Nanobody variants against a Streptomyces STAS domain-containing protein

The target was a STAS domain-containing protein from Streptomyces.

Target sequence: MWVIRLWGDFDAHSIHVVERVSYEVLRSSVAPVVFDLRQVTFVNTALLNHLIALRLHRRVGLVGADRLMRLMIEVSGAALPVFVDLAAARSALSADEAPEA

Starting nanobody: QVQLVESGGGSVQAGGSLRLSCAASGSISSYYRMAWFRQAPGKGREGVAVISGDGSYFDAVKGRFTISQDNAKNTLYLQMNSLKPEDTAMYYCAAVRYYSGENHKILVINDDYWGQGTQVTVSS

Here is the predicted structure of the unmutated complex.
Amino acid sequence: MWVIRLWGDFDAHSIHVVERVSYEVLRSSVAPVVFDLRQVTFVNTALLNHLIALRLHRRVGLVGADRLMRLMIEVSGAALPVFVDLAAARSALSADEAPEA
Amino acid sequence: QVQLVESGGGSVQAGGSLRLSCAASGSISSYYRMAWFRQAPGKGREGVAVISGDGSYFDAVKGRFTISQDNAKNTLYLQMNSLKPEDTAMYYCAAVRYYSGENHKILVINDDYWGQGTQVTVSS
């Protein structure tokens, strides 16, 4: 399992860094990816839209999604799982790595 | 595969110093940076420092801890000075990808690139 841990602010101007990082992980592995948002101070729909797009290619989960992020997930109808911690995410996402979906 | 083994943990009085070491074996891609993390009792694992240029430090340890690396020995060090009871934690060595900008940081971590940890206990 890969963990992408984010600190600070992520908006439409800075999301391209997250997109580049995600693409590098996808190129190197088929393993599931968890975004750890516990240290994020600002996020908007730019991150959500990226995560929705990423799920087309990998199993993706979240740790530390705040109330706003959970509300945005609910309103969007995205099937982005939110886990209580990394151990729970690892258990749920890493049952077996498939070569391709 | 990469194996990371921490050492140098122990008990020390507040104001004291410790030096942690992490020996890396196996092949590590040049895209990975060596880093220190810690986990205090009842808390999540947090970043301490990442080798990036002149060293990147998380706010809690700035000015007190120094990260360094001996590339010839494939060894990472953490010099911890002016230790406080709140520095009590299990300290982990990791191989990560690290990105930083003006108001954000990103760490990319694989589950297989962690050490077993070394305990640091600081008594008052």

All structures and effects on binding were computed, and none was tested by experiment.

Variant 1. K105E and N110T were made in CDR3 of the starting nanobody, the first template (numbering is sequential along each chain). K105 had lain against target W7 and hydrogen-bonded to it backbone to backbone, while N110 had touched target W2. The variant ranked far lower and was dropped. No reliable complex was modeled, so neither substitution could be singled out as the cause.

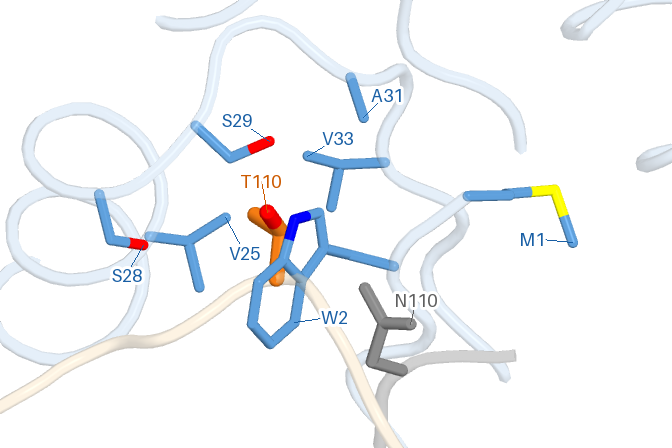
N110T overlaid on the template's pose near target M1, W2 and S29, with the old side chain gray, the new one orange and target residues blue. Each close-up shows one of several predicted models, with close polar atoms joined by dashes; the text follows the consensus of the predictions, so the two can differ.

Variant 2. H104Y, K105R and V108A were combined. H104 had touched target F10, K105 target W7, and V108 target W2 and I4. This variant ranked higher and became the template. Y104 reached beyond target F10 to the helix residues S14 and V17, and R105 preserved the lysine's contacts. A108 touched only target W2, which also gained a contact from binder Y32 in CDR1. The tyrosine's wider coverage was a plausible source of the gain, although it was not tested alone.

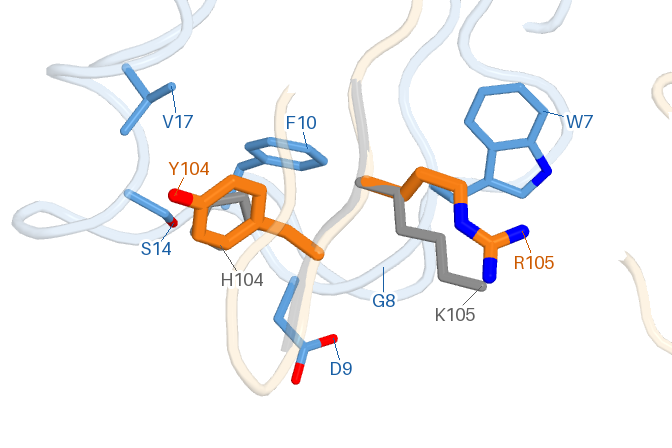
H104Y and K105R beside target W7, F10, S14 and V17.

Variant 3. The substitutions were Y104F, A108P and I109L. Y104 had covered target F10, S14 and V17, A108 had touched target W2, and I109 had shared a backbone hydrogen bond with target V3. Together they were expected to reduce affinity sharply, and the template was kept. Modeling gave no dependable pose. Proline lacks an amide hydrogen and restricts the backbone, so it may have distorted the stretch of CDR3 that paired with the target strand.

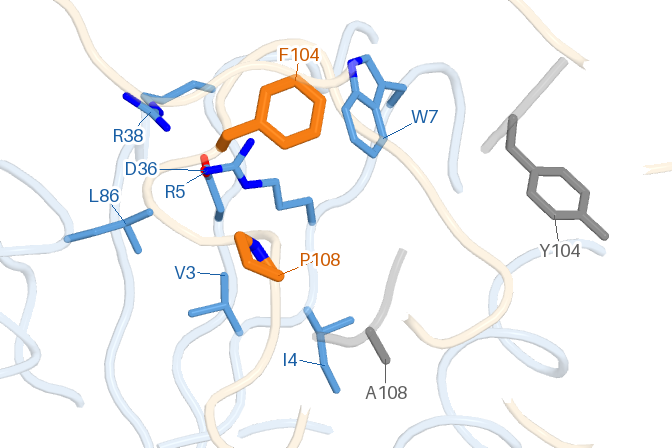
Y104F and A108P overlaid on the template's pose, with target V3, I4, R5 and W7.

Variant 4. F58L in CDR2 accompanied I106N and N110D. F58 had rested on target W7, N110 on target W2, and I106 among target L6, F10, V17, V18 and V21. The design ranked far below the template and was discarded. It could not be placed on the target with confidence. A likely cost was putting a polar amide at 106, in a hydrophobic patch with few hydrogen-bond partners.

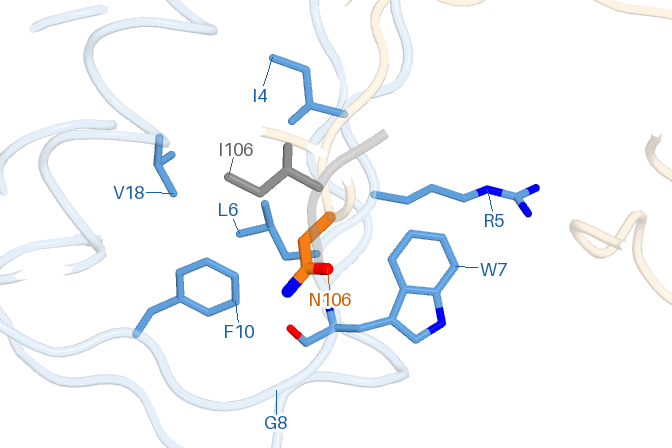
I106N overlaid on the template's pose near target I4, L6, F10 and V18.

Variant 5. R97T, A108F and N110Y were introduced. R97 had formed a salt bridge with target E24, and both A108 and N110 had touched target W2. A much lower ranking left the template unchanged. The binding mode was uncertain, but two added rings may have crowded the space around target W2.

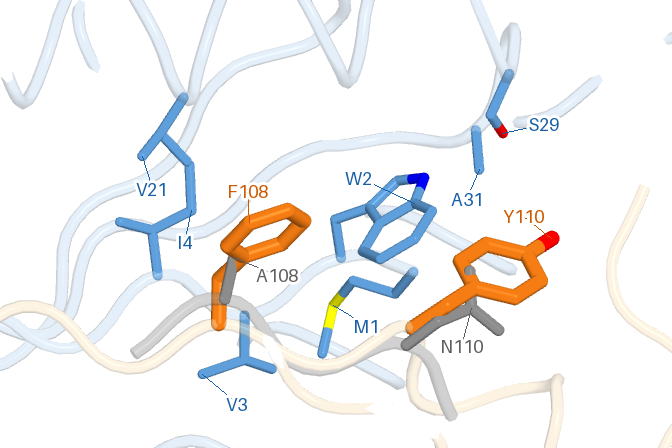
A108F and N110Y with target M1, W2, I4 and V21.

Variant 6. I109L and N110I altered neighbors that had, respectively, bonded to the backbone of target V3 and touched target W2. The pair was expected to reduce affinity and was not retained. Both new residues kept those contacts. However, binder Y32 left target W2, and binder D111 lost its packing and a hydrogen bond with target M1, suggesting that this end of the loop had shifted.

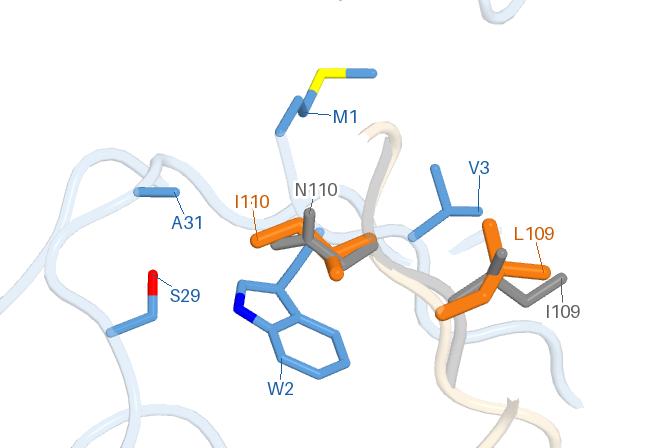
I109L and N110I beside target M1, W2 and V3.

Variant 7. R105F and D111M replaced charged residues. R105 had contacted target W7, while D111 had packed against and hydrogen-bonded to target M1 and formed a salt bridge with target R90. The variant ranked lower and was set aside. F105 maintained the contacts with target W7, but M111 touched only target V3. Losing the aspartate's charge pairing and hydrogen bonds seemed the likelier cause.

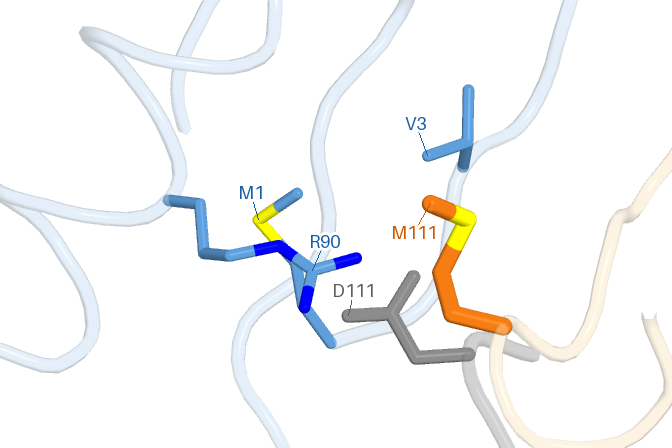
D111M with target M1, V3 and R90.

Variant 8. Y32W, A108Y and N110L each enlarged a residue that had touched target W2. The prediction was a large reduction in affinity, so the template stayed. W32 only grazed target W2, and L110 touched target M1 and W2. Y108 spread across target W2, I4, V21 and V25 and hydrogen-bonded to target E24. These added contacts did not explain the result, though fitting in the extra bulk may have strained the loop.

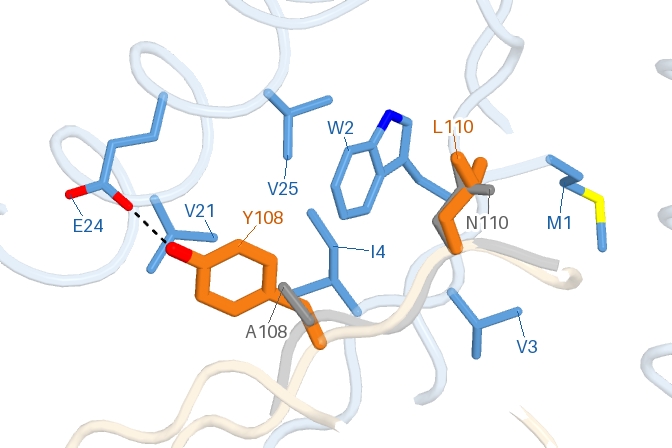
A108Y and N110L with target M1, W2, I4, V21, E24 and V25.

Variant 9. Y104E, R105S and L107I were made together. Y104 had covered target F10, S14 and V17. R105 and L107 had both leaned on target W7, with backbone bonds to target W7 and R5, respectively. This combination ranked far lower and was abandoned. No trustworthy complex emerged. A charge beside target F10 and poorer coverage of target W7 were possible causes.

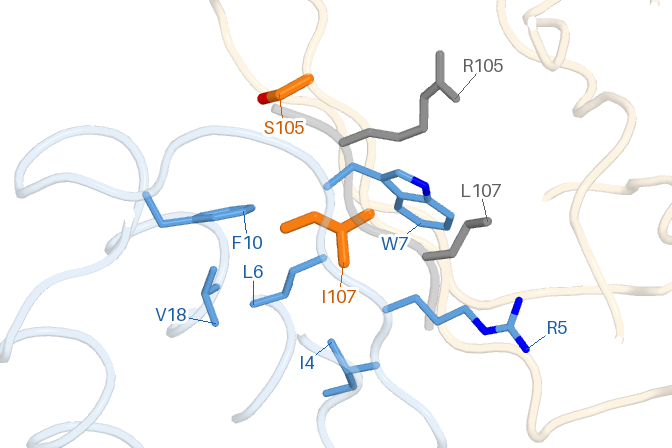
L107I and R105S overlaid on the template's pose near target R5, L6 and W7.

Variant 10. R97F and I109V changed the salt-bridge partner of target E24 and the backbone partner of target V3. They were expected to enhance affinity, and both were carried into a new template. F97 lay against target W2, E24 and V25, and V109 kept the backbone bond. Binder Y99 added packing with target E24, and binder I106 and A108 reached target I4, although I106 left target F10. A ring spanning strand and helix may have suited this largely nonpolar spot better than a salt bridge, but the two substitutions were not separated.

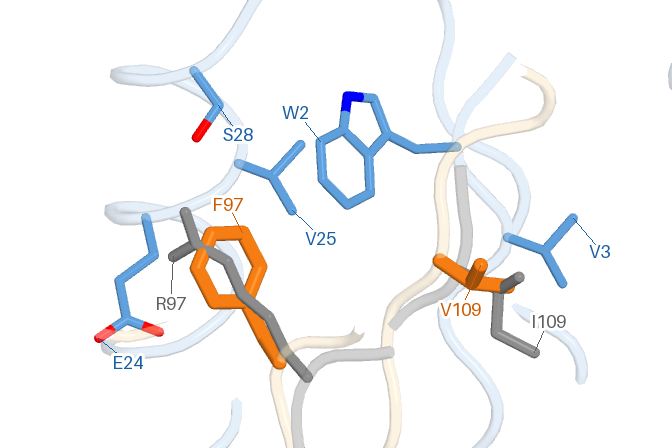
R97F and I109V with target W2, V3, E24, V25 and S28.

Variant 11. Y99F was paired with L107H. Y99 had lain along target V17, R20, V21 and E24, hydrogen-bonding to R20 and E24, and L107 had contacted target R5 and W7. The ranking fell steeply, and neither was kept. F99 lost both hydrogen bonds and its packing with target E24, and binder I106 left target V17. H107 preserved the leucine's contacts. This pointed to the tyrosine hydroxyl as an anchor on the helix, although a more polar residue at 107 could also have contributed.

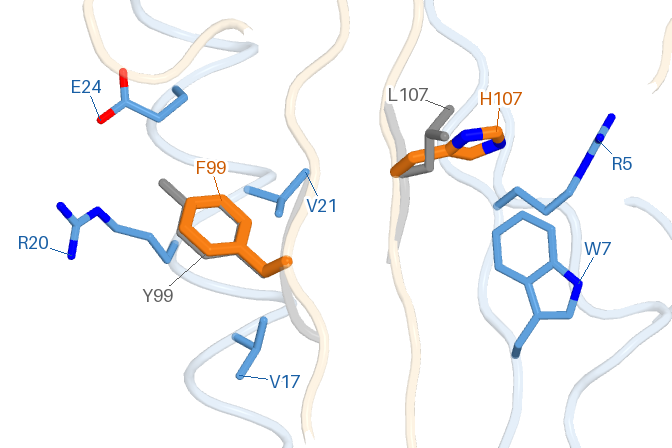
Y99F and L107H with target R5, W7, R20 and E24.

Variant 12. The substitutions were V96G, V109I and N110S. V96 had made no persistent target contact, V109 had bonded to the backbone of target V3, and N110 had touched target W2. The design ranked higher and took over as the template. Contacts at all three positions were unchanged. Binder framework residue F37 now met target R5, while I106 lost target V17 and D111 lost a hydrogen bond to target M1. The contacts gave no clear explanation, though glycine may have let the loop settle differently.

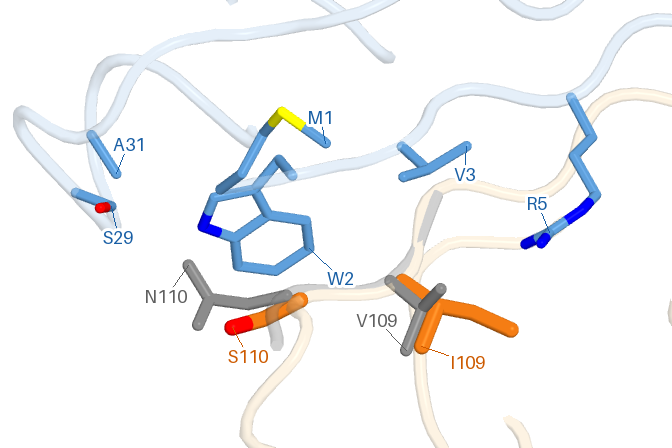
V109I and N110S near target M1, W2, V3 and R5.

Variant 13. Y104L and A108L were combined. Y104 had covered target F10, S14 and V17, and A108 had touched target W2 and I4. Affinity was expected to drop greatly, and the template was retained. L104 held only target F10, whereas L108 added target V21 and V25. Binder I106 regained target F10 and V17, but F97 lost target W2 and E24, and F37 lost target R5. Leucine probably covered too little at 104 and may have competed with F97 for space at 108.

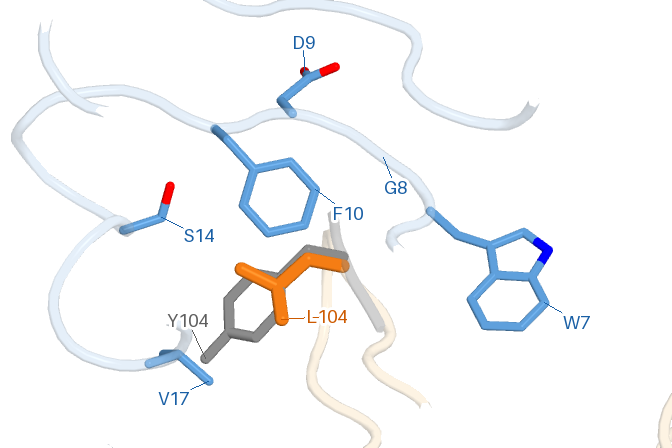
Y104L beside target F10, S14 and V17.

Variant 14. F97L and R105Y were introduced. F97 had spanned target W2, E24, V25 and S28, and R105 had contacted target W7. The variant ranked below the template and was not carried forward. L97 reached only target E24, while Y105 kept the arginine's contacts. Binder I106 exchanged target I4 for F10 and V17. The smaller leucine apparently could not bridge strand and helix as the ring had, though an effect of Y105 was not excluded.

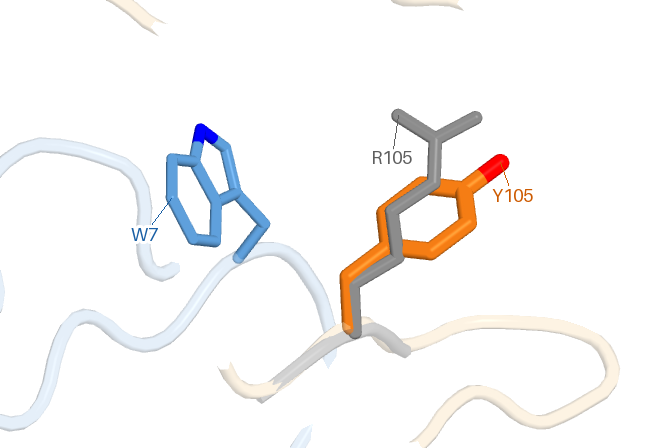
R105Y next to target W7.

Variant 15. S52G in CDR2 accompanied Y98F and I109V. Neither S52 nor Y98 had touched the target consistently, and I109 had bonded to the backbone of target V3. The set was expected to reduce affinity and was dropped. V109 kept its bond, and G52 and F98 still made no lasting contact. Binder F37 left target R5, and I106 again traded target I4 for F10 and V17. The cause remained unclear, particularly since I109V had been part of a gain in variant 10.

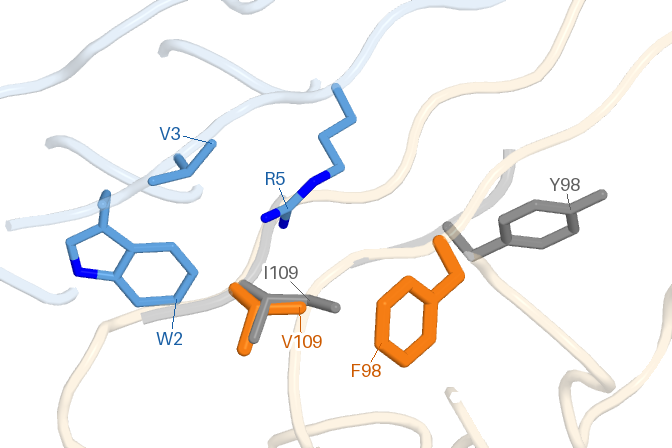
I109V and Y98F with target W2, V3 and R5.

Variant 16. Y104H and I109L were made together. Y104 had covered target F10, S14 and V17, and I109 had paired with target V3. The result ranked much lower, leaving the template in place. H104 touched only target F10, and L109 kept the backbone bond. Binder Y99 lost target V21, F37 lost target R5, and I106 moved from target I4 to F10 and V17. Reduced helix coverage was a plausible reason, but every variant containing L109 had also ranked lower.

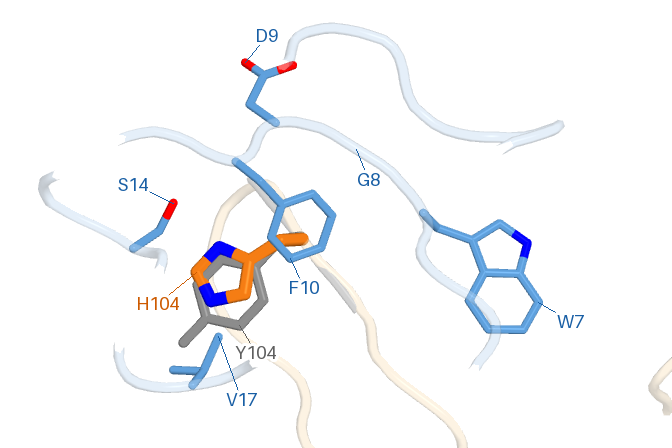
Y104H beside target F10, S14 and V17.

Variant 17. N103V, L107D and D111L replaced the backbone partners of target D9, R5 and M1, respectively. L107 had also rested on target W7, and D111 had packed against target M1 and formed the salt bridge with target R90. A large reduction in affinity was predicted, and the variant was discarded. No credible pose was found. Placing a carboxylate against target W7 and removing the one facing target R90 were both plausible penalties.

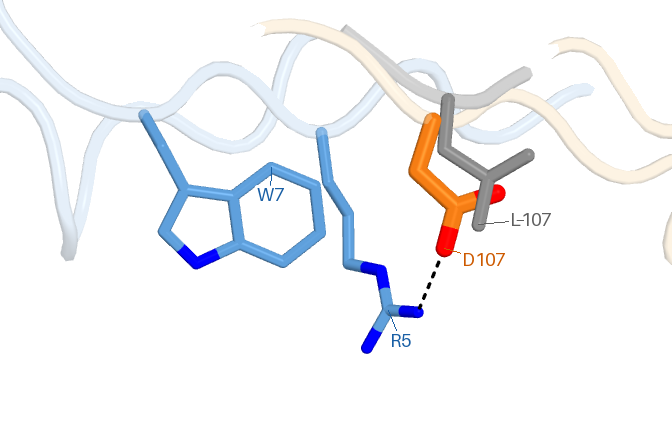
L107D near target R5 and W7.

The best design was variant 12, which ranked far higher than the starting nanobody and differed from it by V96G, R97F, H104Y, K105R, V108A and N110S.

Final sequence: QVQLVESGGGSVQAGGSLRLSCAASGSISSYYRMAWFRQAPGKGREGVAVISGDGSYFDAVKGRFTISQDNAKNTLYLQMNSLKPEDTAMYYCAAGFYYSGENYRILAISDDYWGQGTQVTVSS

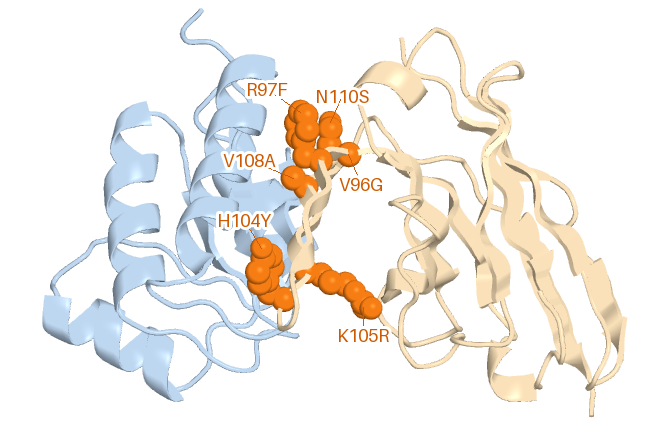
The final complex, with the target pale blue, the binder pale orange and side chains that differ from the start as orange spheres.

The predictions favored a CDR3 running alongside the target's N-terminal strand, with binder positions 103, 105, 107, 109 and 111 bonded backbone to backbone with target D9, W7, R5, V3 and M1. Because substitutions always came in groups, the side-chain preferences were inferences. Hydrophobic I106 suited the patch at target I4, L6, V18 and V21, while binder F58, R105 and L107 surrounded target W7. Three binder aromatics covered the target helix: F97 bridged from target W2 to E24, V25 and S28, Y99 hydrogen-bonded to target R20 and E24, and Y104 spanned target F10, S14 and V17. The models also favored small residues at 108 and 110, which shared target W2 with binder Y113, a beta-branched residue at 109, and an acid at 111 facing target R90. They disfavored bulk at 108 and 110, proline at 108, polar residues at 106 and 107, and loss of either helix-facing tyrosine.